# Designing a minibinder against a DUF3368 domain

An arginine on one helix of the target meets two helices of the starting binder at once: a tyrosine hydrogen-bonds to it, and another arginine rests against it. The target is a DUF3368 domain-containing protein from Nevskiales, possibly a single domain of it, and the binder is an 87-residue helical miniprotein. All structures and effects on binding here come from computation, not experiment.

Target sequence: MLALDEACVVADTGPLLALARLDGLPWLAHAFNQVLIPESVWAETQFYPDRADAEQLRSSIPSDPRFEIRADVPAPTLDQLSLGLGERSAIGLALQTGARVLLDDRDARTVARGLGLKLVGTLGVLLLAKRHGQVGQVAPLLRKLRDSGYFLSEALIRETLRAAGET

Starting binder: MSEEFDEFHARYQALRERHAGDPQKLAHLDFIHKIFLTYIIMGTADENLEEVARQAQREGKLPPDIDVASYTARELSYEVLAELERQ

Modelled complex:
């Protein structure tokens, strides 16, 4: 019970796709042991099913018992917020389960914090992967992530690399 | 997440320049920059924040009169940042 609560994460759409593009789904599953994916998040990742990240998710998620696609939890108070459906679904499921939520969007993170949820970001997963010996360097992953259209400023990249012990 | 970090980082850099002659204020700035980066990367207040912040107070890296038990990493970072902007 305690290990499940501490080791459980609910994934939002953006971070899940980002990790798929990096072949980093194993890093997420290693860090948390149980990764919950709301049905709405899953549907969003599959909206363009022929994209490489969507294909990576389909090939990886159903066959790995550390991932579980879960029915959305009704959260009417969240429906009033200006957040995407995937973000609302992830926050709602995290509230029900007590799990940490994987979120990168500023507005979504602000809402989750106000509700008392524990968070983690995509960059945090990358640093955990390095700490656990699953990657040697974070620098090429940050470049690949930015090249794929994920917004990372030069300042955030530089400071993240300094925190990772990379020059 | 870059937008929130960049806003904080720009204010941090301006304050570092403004207070360049004050080693204690620079130590405060550098401490909150570190915990804010951790918040951005990890997304949540550090479970050890209170212990880390109390140690920072003992080392002169954070004002000694702040009740650090009352703050998340984000809140503490912005509180110290705003105070230094008023000076």
């Amino acid at each position: 019970m305690l290990a499940l609560d501490e080791a459980c994460v609910v994934a939002d759409t953006g971070p899940l796709l980002a990790l798929a593009r990096l072949d980093g789904l194993p890093w997420l599953a290693h860090a948390f042991n149980q990764v919950l994916i709301p049905e709405s998040v899953w549907a969003e990742t599959q909206f363009y099913p022929d994209r490489a990240d969507a294909e990576q998710l389909r090939s990886s998620i159903p066959s790995d018992p550390r991932f579980e696609i879960r029915a959305d939890v009704p959260a009417p108070t969240l429906d009033q917020l200006s957040l995407g459906l995937g973000e609302r679904s992830a926050i709602g499921l995290a509230l029900q389960t007590g799990a940490r939520v994987l979120l990168d969007d500023r507005d979504a993170r602000t809402v989750a914090r106000g509700l008392g949820l524990k968070l983690v970001g995509t960059l945090g997963v990358l640093l955990l992967a390095k700490r656990h010996g699953q990657v040697g360097q974070v620098a090429p992953l940050l470049r690949k992530l930015r090249d794929s259209g994920y917004f990372l400023s030069e300042a955030l990249i530089r400071e993240t690399l300094r925190a990772a012990g990379e020059t | 997440m870059s937008e929130e970090f960049d806003e904080f980082h720009a204010r941090y850099q301006a304050l570092r320049e403004r207070h360049a002659g004050d080693p204690q204020k620079l130590a405060h700035l550098d401490f909150i920059h570190k915990i804010f980066l951790t918040y951005i990367i990890m997304g949540t207040a550090d479970e050890n924040l209170e212990e880390v912040a109390r140690q920072a107070q003992r080392e002169g890296k954070l004002p000694p009169d702040i009740d650090v038990a009352s703050y998340t990493a984000r809140e503490l970072s912005y509180e110290v940042l705003a105070e230094l902007e008023r000076q």

That target arginine is Arg113, and it shares its helix with Arg106 and Arg109. The site also has a nonpolar patch formed by Leu123, Leu127 and Leu128, and a helix carrying Ala155, Leu156, Glu159 and Arg162. The binder approaches mainly with its N-terminus and first two helices. Each trial is compared with the parent sequence, meaning the best design so far.

## Trial 1: R74L

The binder's Arg74, on helix 4, lies against the target's Arg113, bringing like charges together. With leucine here, predicted binding is about the same, and the parent sequence stays. Leu74 still touches Arg113, and the binder's Glu4 gains a salt bridge to the target's Arg109. Removing the repulsion is apparently not enough.

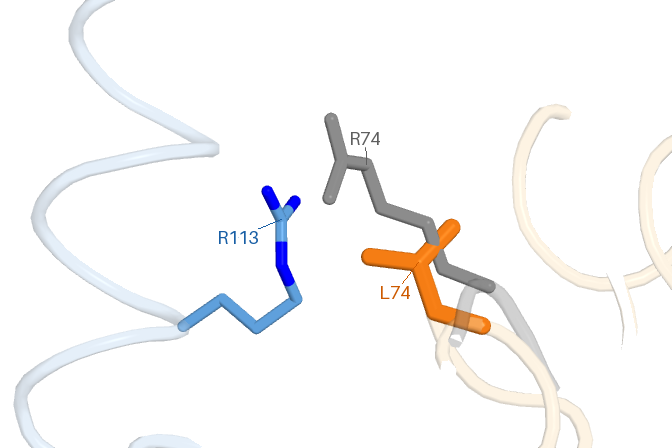
R74L beside the target's Arg113, with the old side chain in gray, the new one in orange and the target in blue. Here and below, any dashes link polar atoms that lie close in one sampled model; the text follows the consensus of the predictions, so the two can differ.

## Trial 2: R74F

The same Arg74, facing the target's Arg113, now becomes phenylalanine. This variant is expected to be a stronger binder and becomes the parent sequence. Phe74 lies against Arg113, the binder's Glu4 forms salt bridges with both Arg109 and Arg113, and its Glu47 touches the target's Lys118. An aromatic ring can attract arginine's flat, positive guanidinium group, which may explain why phenylalanine succeeds where leucine does not.

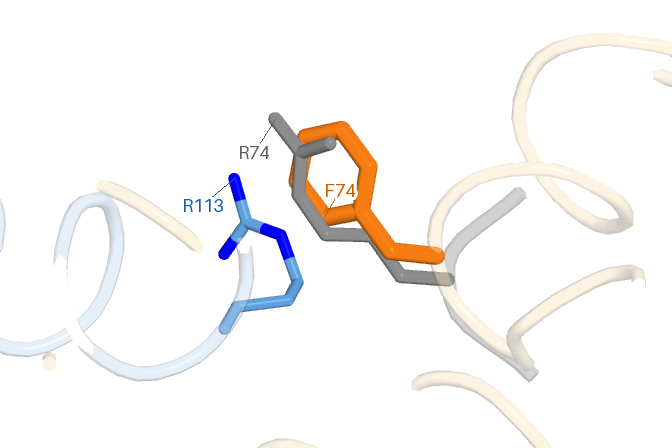
R74F with the target's Arg113.

## Trial 3: F74D

Aspartate replaces the binder's Phe74, the ring resting on the target's Arg113. The result is expected to be a weaker binder, so Phe74 is retained. Asp74 does form a salt bridge with Arg113, but the binder's Glu4 loses its bridges to Arg109 and Arg113. The new charge pair probably fails to repay the loss of those bridges and of the ring.

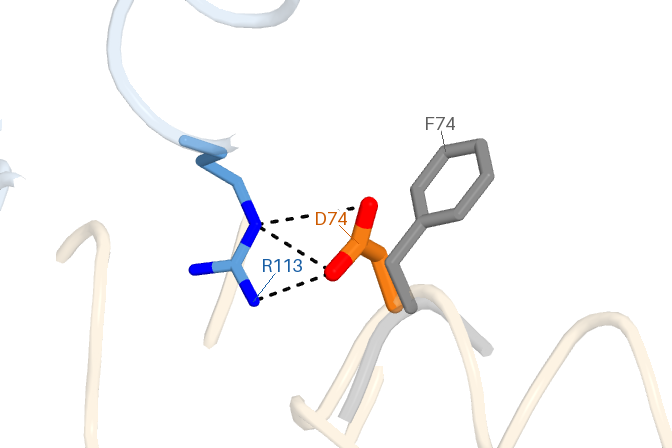
F74D next to the target's Arg113.

## Trial 4: L37A+T44D

In the binder, Leu37 of helix 2 contacts the target's Glu159, while Thr44, in the following loop, only grazes the target's Leu2 and Arg100. Together the mutations are expected to give a stronger binder, and both enter the parent sequence.

Ala37 still touches Glu159, and Asp44 lightly contacts Arg100, Lys118 and Leu119. The binder's Ile41 now also reaches Leu156 and Glu159, and its Met42 reaches Leu127, although its Tyr39 loses some contact with Arg109 and Arg113. A smaller residue 37 may let helix 2 settle closer, and aspartate may suit its basic surroundings, but the two effects cannot be separated.

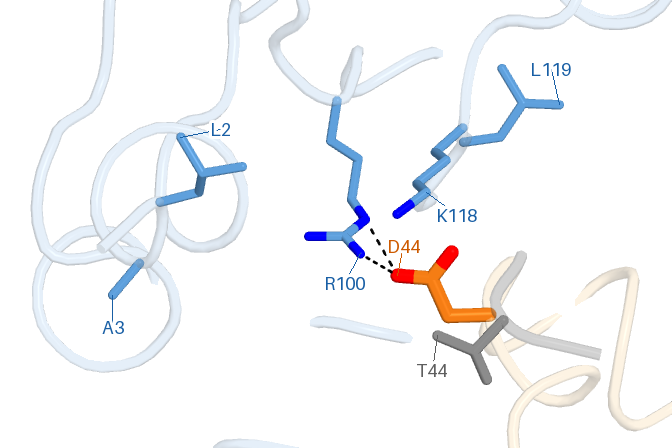
T44D among the target's Leu2, Arg100, Lys118 and Leu119.

## Trial 5: E3D

The binder's Glu3, on helix 1, leans on the target's Arg106. Shortening it to aspartate leaves expected binding essentially unchanged, and the mutation is not kept. Asp3 has the same charge and the same partner, so side-chain length seems to matter little here.

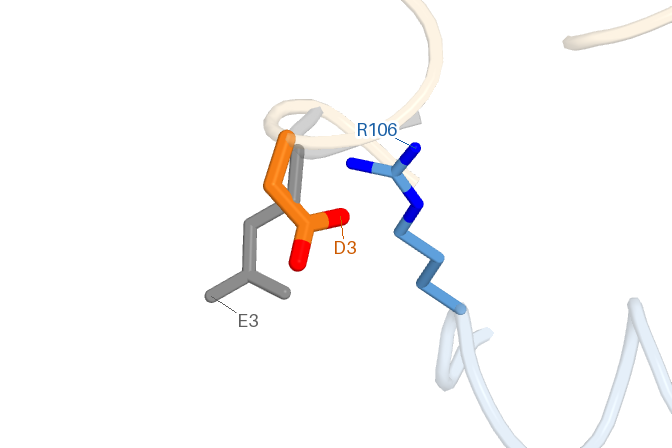
E3D alongside the target's Arg106.

## Trial 6: M1L+D44E

The binder's Met1 makes a backbone hydrogen bond with the target's Asp104 and also touches Arg109, Gly121 and Leu123. Its Asp44 brushes Arg100, Lys118 and Leu119. The double mutant is expected to bind about as well as the parent sequence, which remains in place. Leu1 keeps the methionine's contacts except Gly121, and Glu44 hydrogen-bonds to the backbone of Leu119. Both mutations preserve the residue's chemistry, which likely explains the tolerance.

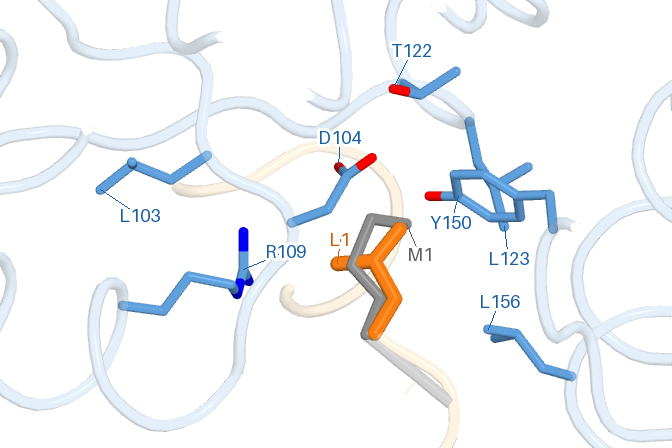
M1L near the target's Asp104, Arg109 and Leu123.

## Trial 7: E3K+D44A

These mutations replace two binder acids: Glu3, beside the target's Arg106, and Asp44, near its Arg100 and Lys118. A weaker binder is expected, and neither is adopted. Lys3 leaves Arg106 and barely reaches Phe151, while Ala44 rests on the target's Leu2. Losing negative charge near basic residues is a plausible cause, though either mutation could be responsible.

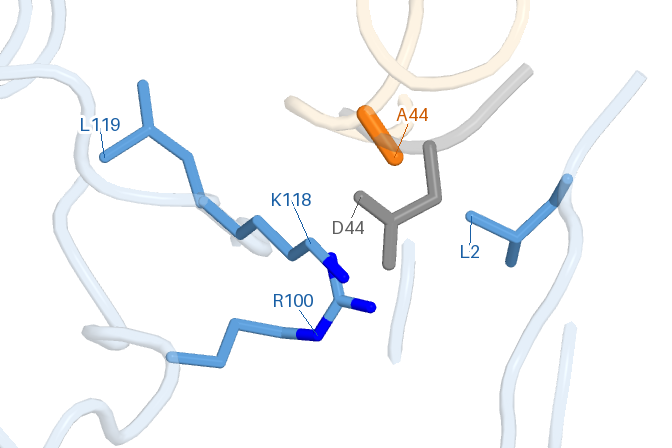
D44A with the target's Leu2, Arg100, Lys118 and Leu119.

## Trial 8: E4W

The binder's Glu4 touches the target's Arg106 and forms salt bridges with Arg109 and Arg113. Tryptophan here is expected to make a weaker binder, so the glutamate stays. Trp4 lies against Arg106 and Arg109 but cannot form salt bridges. The binder's Met1 also loses its backbone bond to Asp104, suggesting that the bulky ring disturbs the N-terminus. An aromatic ring beside arginine is evidently no general recipe.

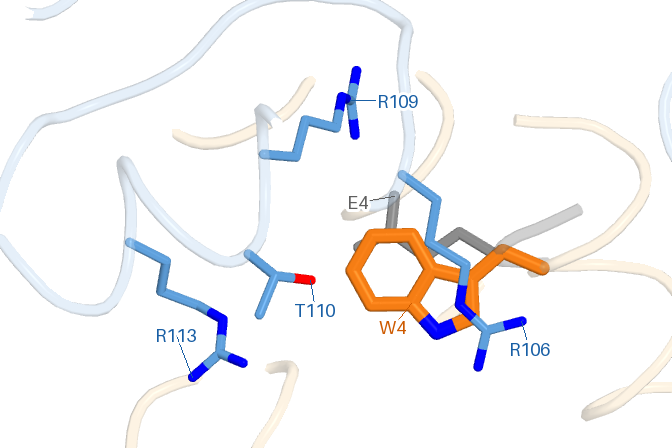
E4W facing the target's Arg106, Arg109 and Arg113.

## Trial 9: I41N

The binder's Ile41, on helix 2, nestles among the target's Leu123, Leu127, Leu156, Glu159 and Thr160, and its backbone bonds to Gly124. The asparagine variant is expected to be a weaker binder and is set aside. Asn41 adds hydrogen bonds to Thr160 and the Gly121 backbone, but of the leucines it touches only Leu127. Burying an amide costs its interactions with water, and the new bonds probably cannot offset both that and the lost nonpolar contact.

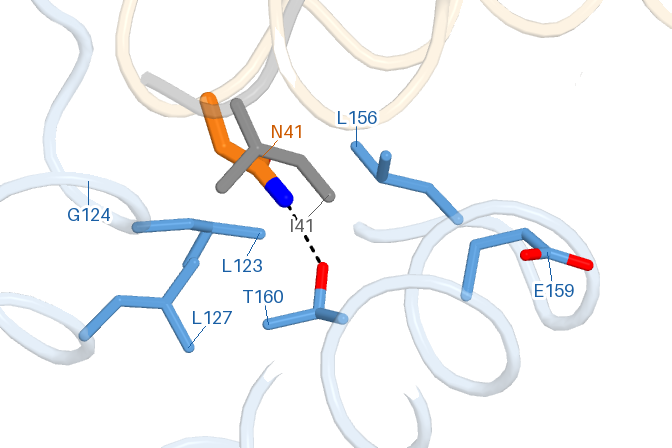
I41N among the target's Leu123, Leu127, Leu156 and Thr160.

## Trial 10: S2N+E4V+M42E

The binder's Ser2 hydrogen-bonds to the target's backbone at Phe151 and Ser153. Its Glu4 pairs with Arg109 and Arg113, and its Met42 covers Leu127 and Leu128. This combination is expected to be a far weaker binder, and the parent sequence stands. No reliable pose emerges, so the new contacts are unknown. Enlarging a small hydrogen bonder, removing salt bridges and putting a charge against leucines could each contribute.

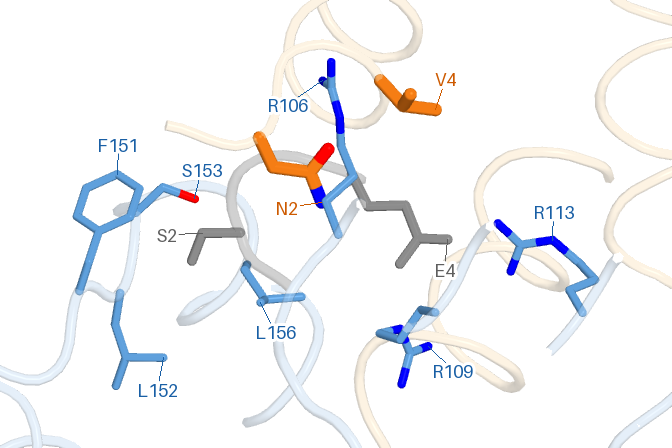
S2N and E4V overlaid on the parent's pose, with the target's Arg109, Arg113, Phe151 and Ser153.

## Trial 11: H33V+F74W

In the binder, His33 of helix 2 touches the target's Glu159, and Phe74 rests on Arg113. Expected binding hardly moves, and the pair is not carried forward. Val33 has no consistent target contact, and the binder's Ile41 loses touch with Glu159, while Trp74 stays against Arg113. Unless opposing effects cancel, His33 contributes little and either ring serves at position 74.

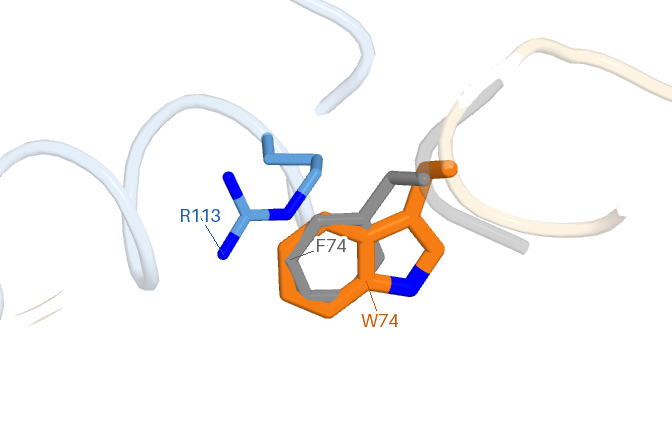
F74W beside the target's Arg113.

## Trial 12: T38D+E47D+I66V

None of these binder residues, Thr38 in helix 2 or Glu47 and Ile66 in loops, is in steady contact with the target. The triple mutant is expected to be a stronger binder and takes over as the parent sequence. Asp38 forms a salt bridge with the target's Arg162, near which the binder's Lys34 places a like charge. Asp47 and Val66 still make no lasting contact, and the binder's Met1 lets go of Arg109. The new bridge is the likeliest explanation, although T38D is not tested alone.

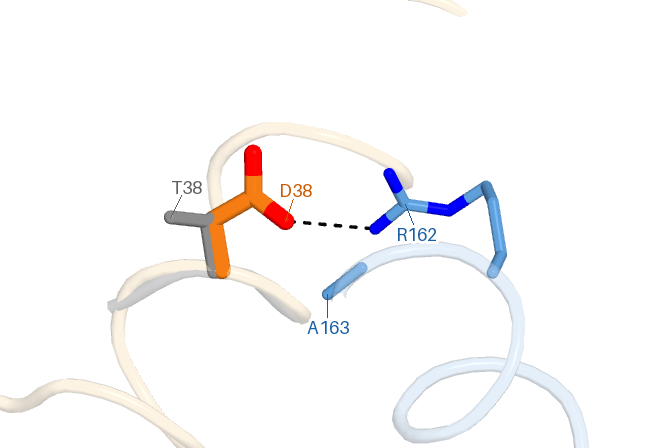
T38D with the target's Arg162 and Ala163.

## Trial 13: S2D+E4N+F5Y

On helix 1, the binder's Ser2 bonds to the target's backbone at Phe151 and Ser153, its Glu4 bridges to Arg109 and Arg113, and its Phe5 lies across Ala155, Leu156 and Glu159. A much weaker binder is expected, and all three mutations are dropped.

Asp2 gives up the serine's bonds and touches the target's Thr110 instead. Asn4 retains only Arg106, and Tyr5 loses Glu159. The binder's Met1 leaves Asp104, while its Glu3 picks up a salt bridge to Arg109. The N-terminus appears to have shifted out of its seat, though no single mutation can be blamed.

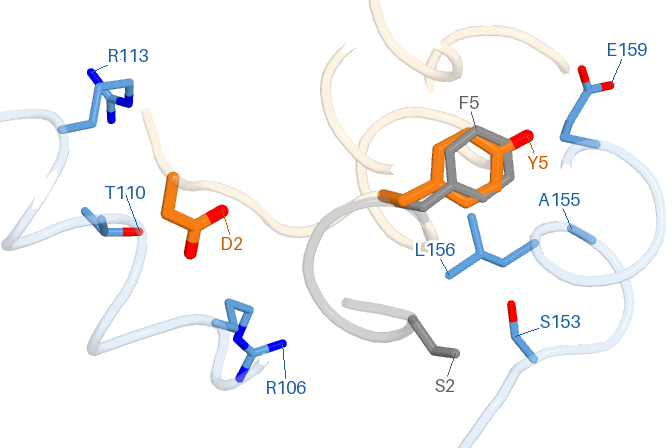
F5Y and S2D with the target's Thr110, Ser153, Ala155, Leu156 and Glu159.

## Trial 14: E7Q+D38E+I41S

The binder's Glu7 and Asp38 form salt bridges with the target's Arg106 and Arg162 respectively, and its Ile41 sits among Leu123, Leu127 and Leu156. The variant is expected to be a weaker binder, leaving the parent sequence unchanged. Gln7 only grazes Arg106, and Glu38 has no steady partner despite keeping the charge. Ser41 makes backbone bonds to Gly121 and Gly124 but touches only Leu123 among the leucines. That loss echoes I41N, although the broken salt bridges may matter too.

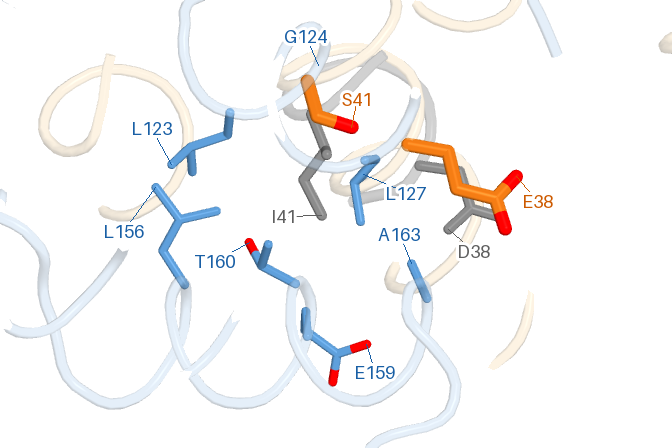
I41S and D38E with the target's Leu123, Leu127, Leu156 and Ala163.

## Trial 15: E3R+F5S+E7M

The binder's Glu3 and Glu7 both engage the target's Arg106, and its Phe5 covers Ala155, Leu156 and Glu159. With all three replaced, the design is expected to be a far weaker binder and is not kept. Its pose is too uncertain for contacts to be read. Plausibly, helix 1 suffers from losing a nonpolar anchor while turning its charge against the target's arginines.

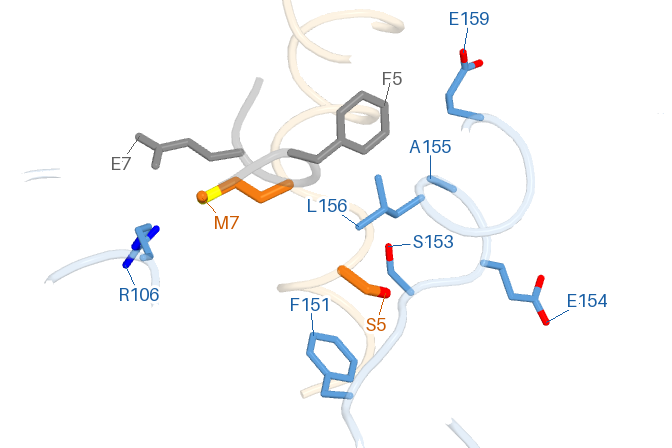
F5S and E7M superimposed on the parent's pose, with the target's Arg106, Ala155, Leu156 and Glu159.

## The resulting design

The best design comes from trial 12 and carries L37A+T38D+T44D+E47D+I66V+R74F. It is expected to be a far stronger binder than the starting design, and its interface is predicted with confidence. In this model the binder's Asp44 hydrogen-bonds with the target's Arg100 and Leu119, and its Asp46 forms a salt bridge with Arg131.

Final binder: MSEEFDEFHARYQALRERHAGDPQKLAHLDFIHKIFADYIIMGDADDNLEEVARQAQREGKLPPDVDVASYTAFELSYEVLAELERQ

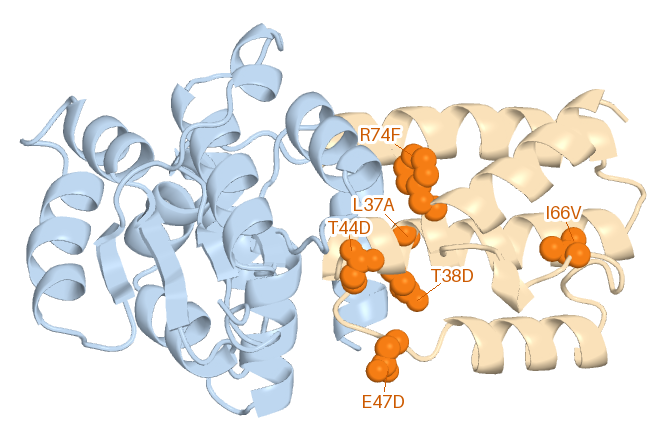
The final complex, with the target in pale blue, the binder in pale orange and the side chains that differ from the start as orange spheres.

## What this target asks of a binder

The predictions favor nonpolar anchors bordered by acids. Binder position 41 needs a hydrophobic side chain such as isoleucine against the target's Leu123, Leu127 and Leu156. Met42 and Phe5 extend the nonpolar contact, and Ser2 bonds to the target's backbone. All three seem worth preserving, although they are changed only in combinations.

The target's arginines mostly call for carboxylates: the binder's Glu4 for Arg109 and Arg113, Glu7 for Arg106, and probably Asp38 for Arg162. An acid of either length appears acceptable at positions 3 and 44, and Ala37 accompanies one of the predicted gains. Position 74 is the exception, where an aromatic ring against Arg113 is favored over arginine, leucine or aspartate.

The models argue against polar residues at position 41, tryptophan in place of Glu4, and stripping negative charge from the start of helix 1. They also show that a new hydrogen bond or salt bridge can accompany weaker predicted binding when it displaces existing contacts.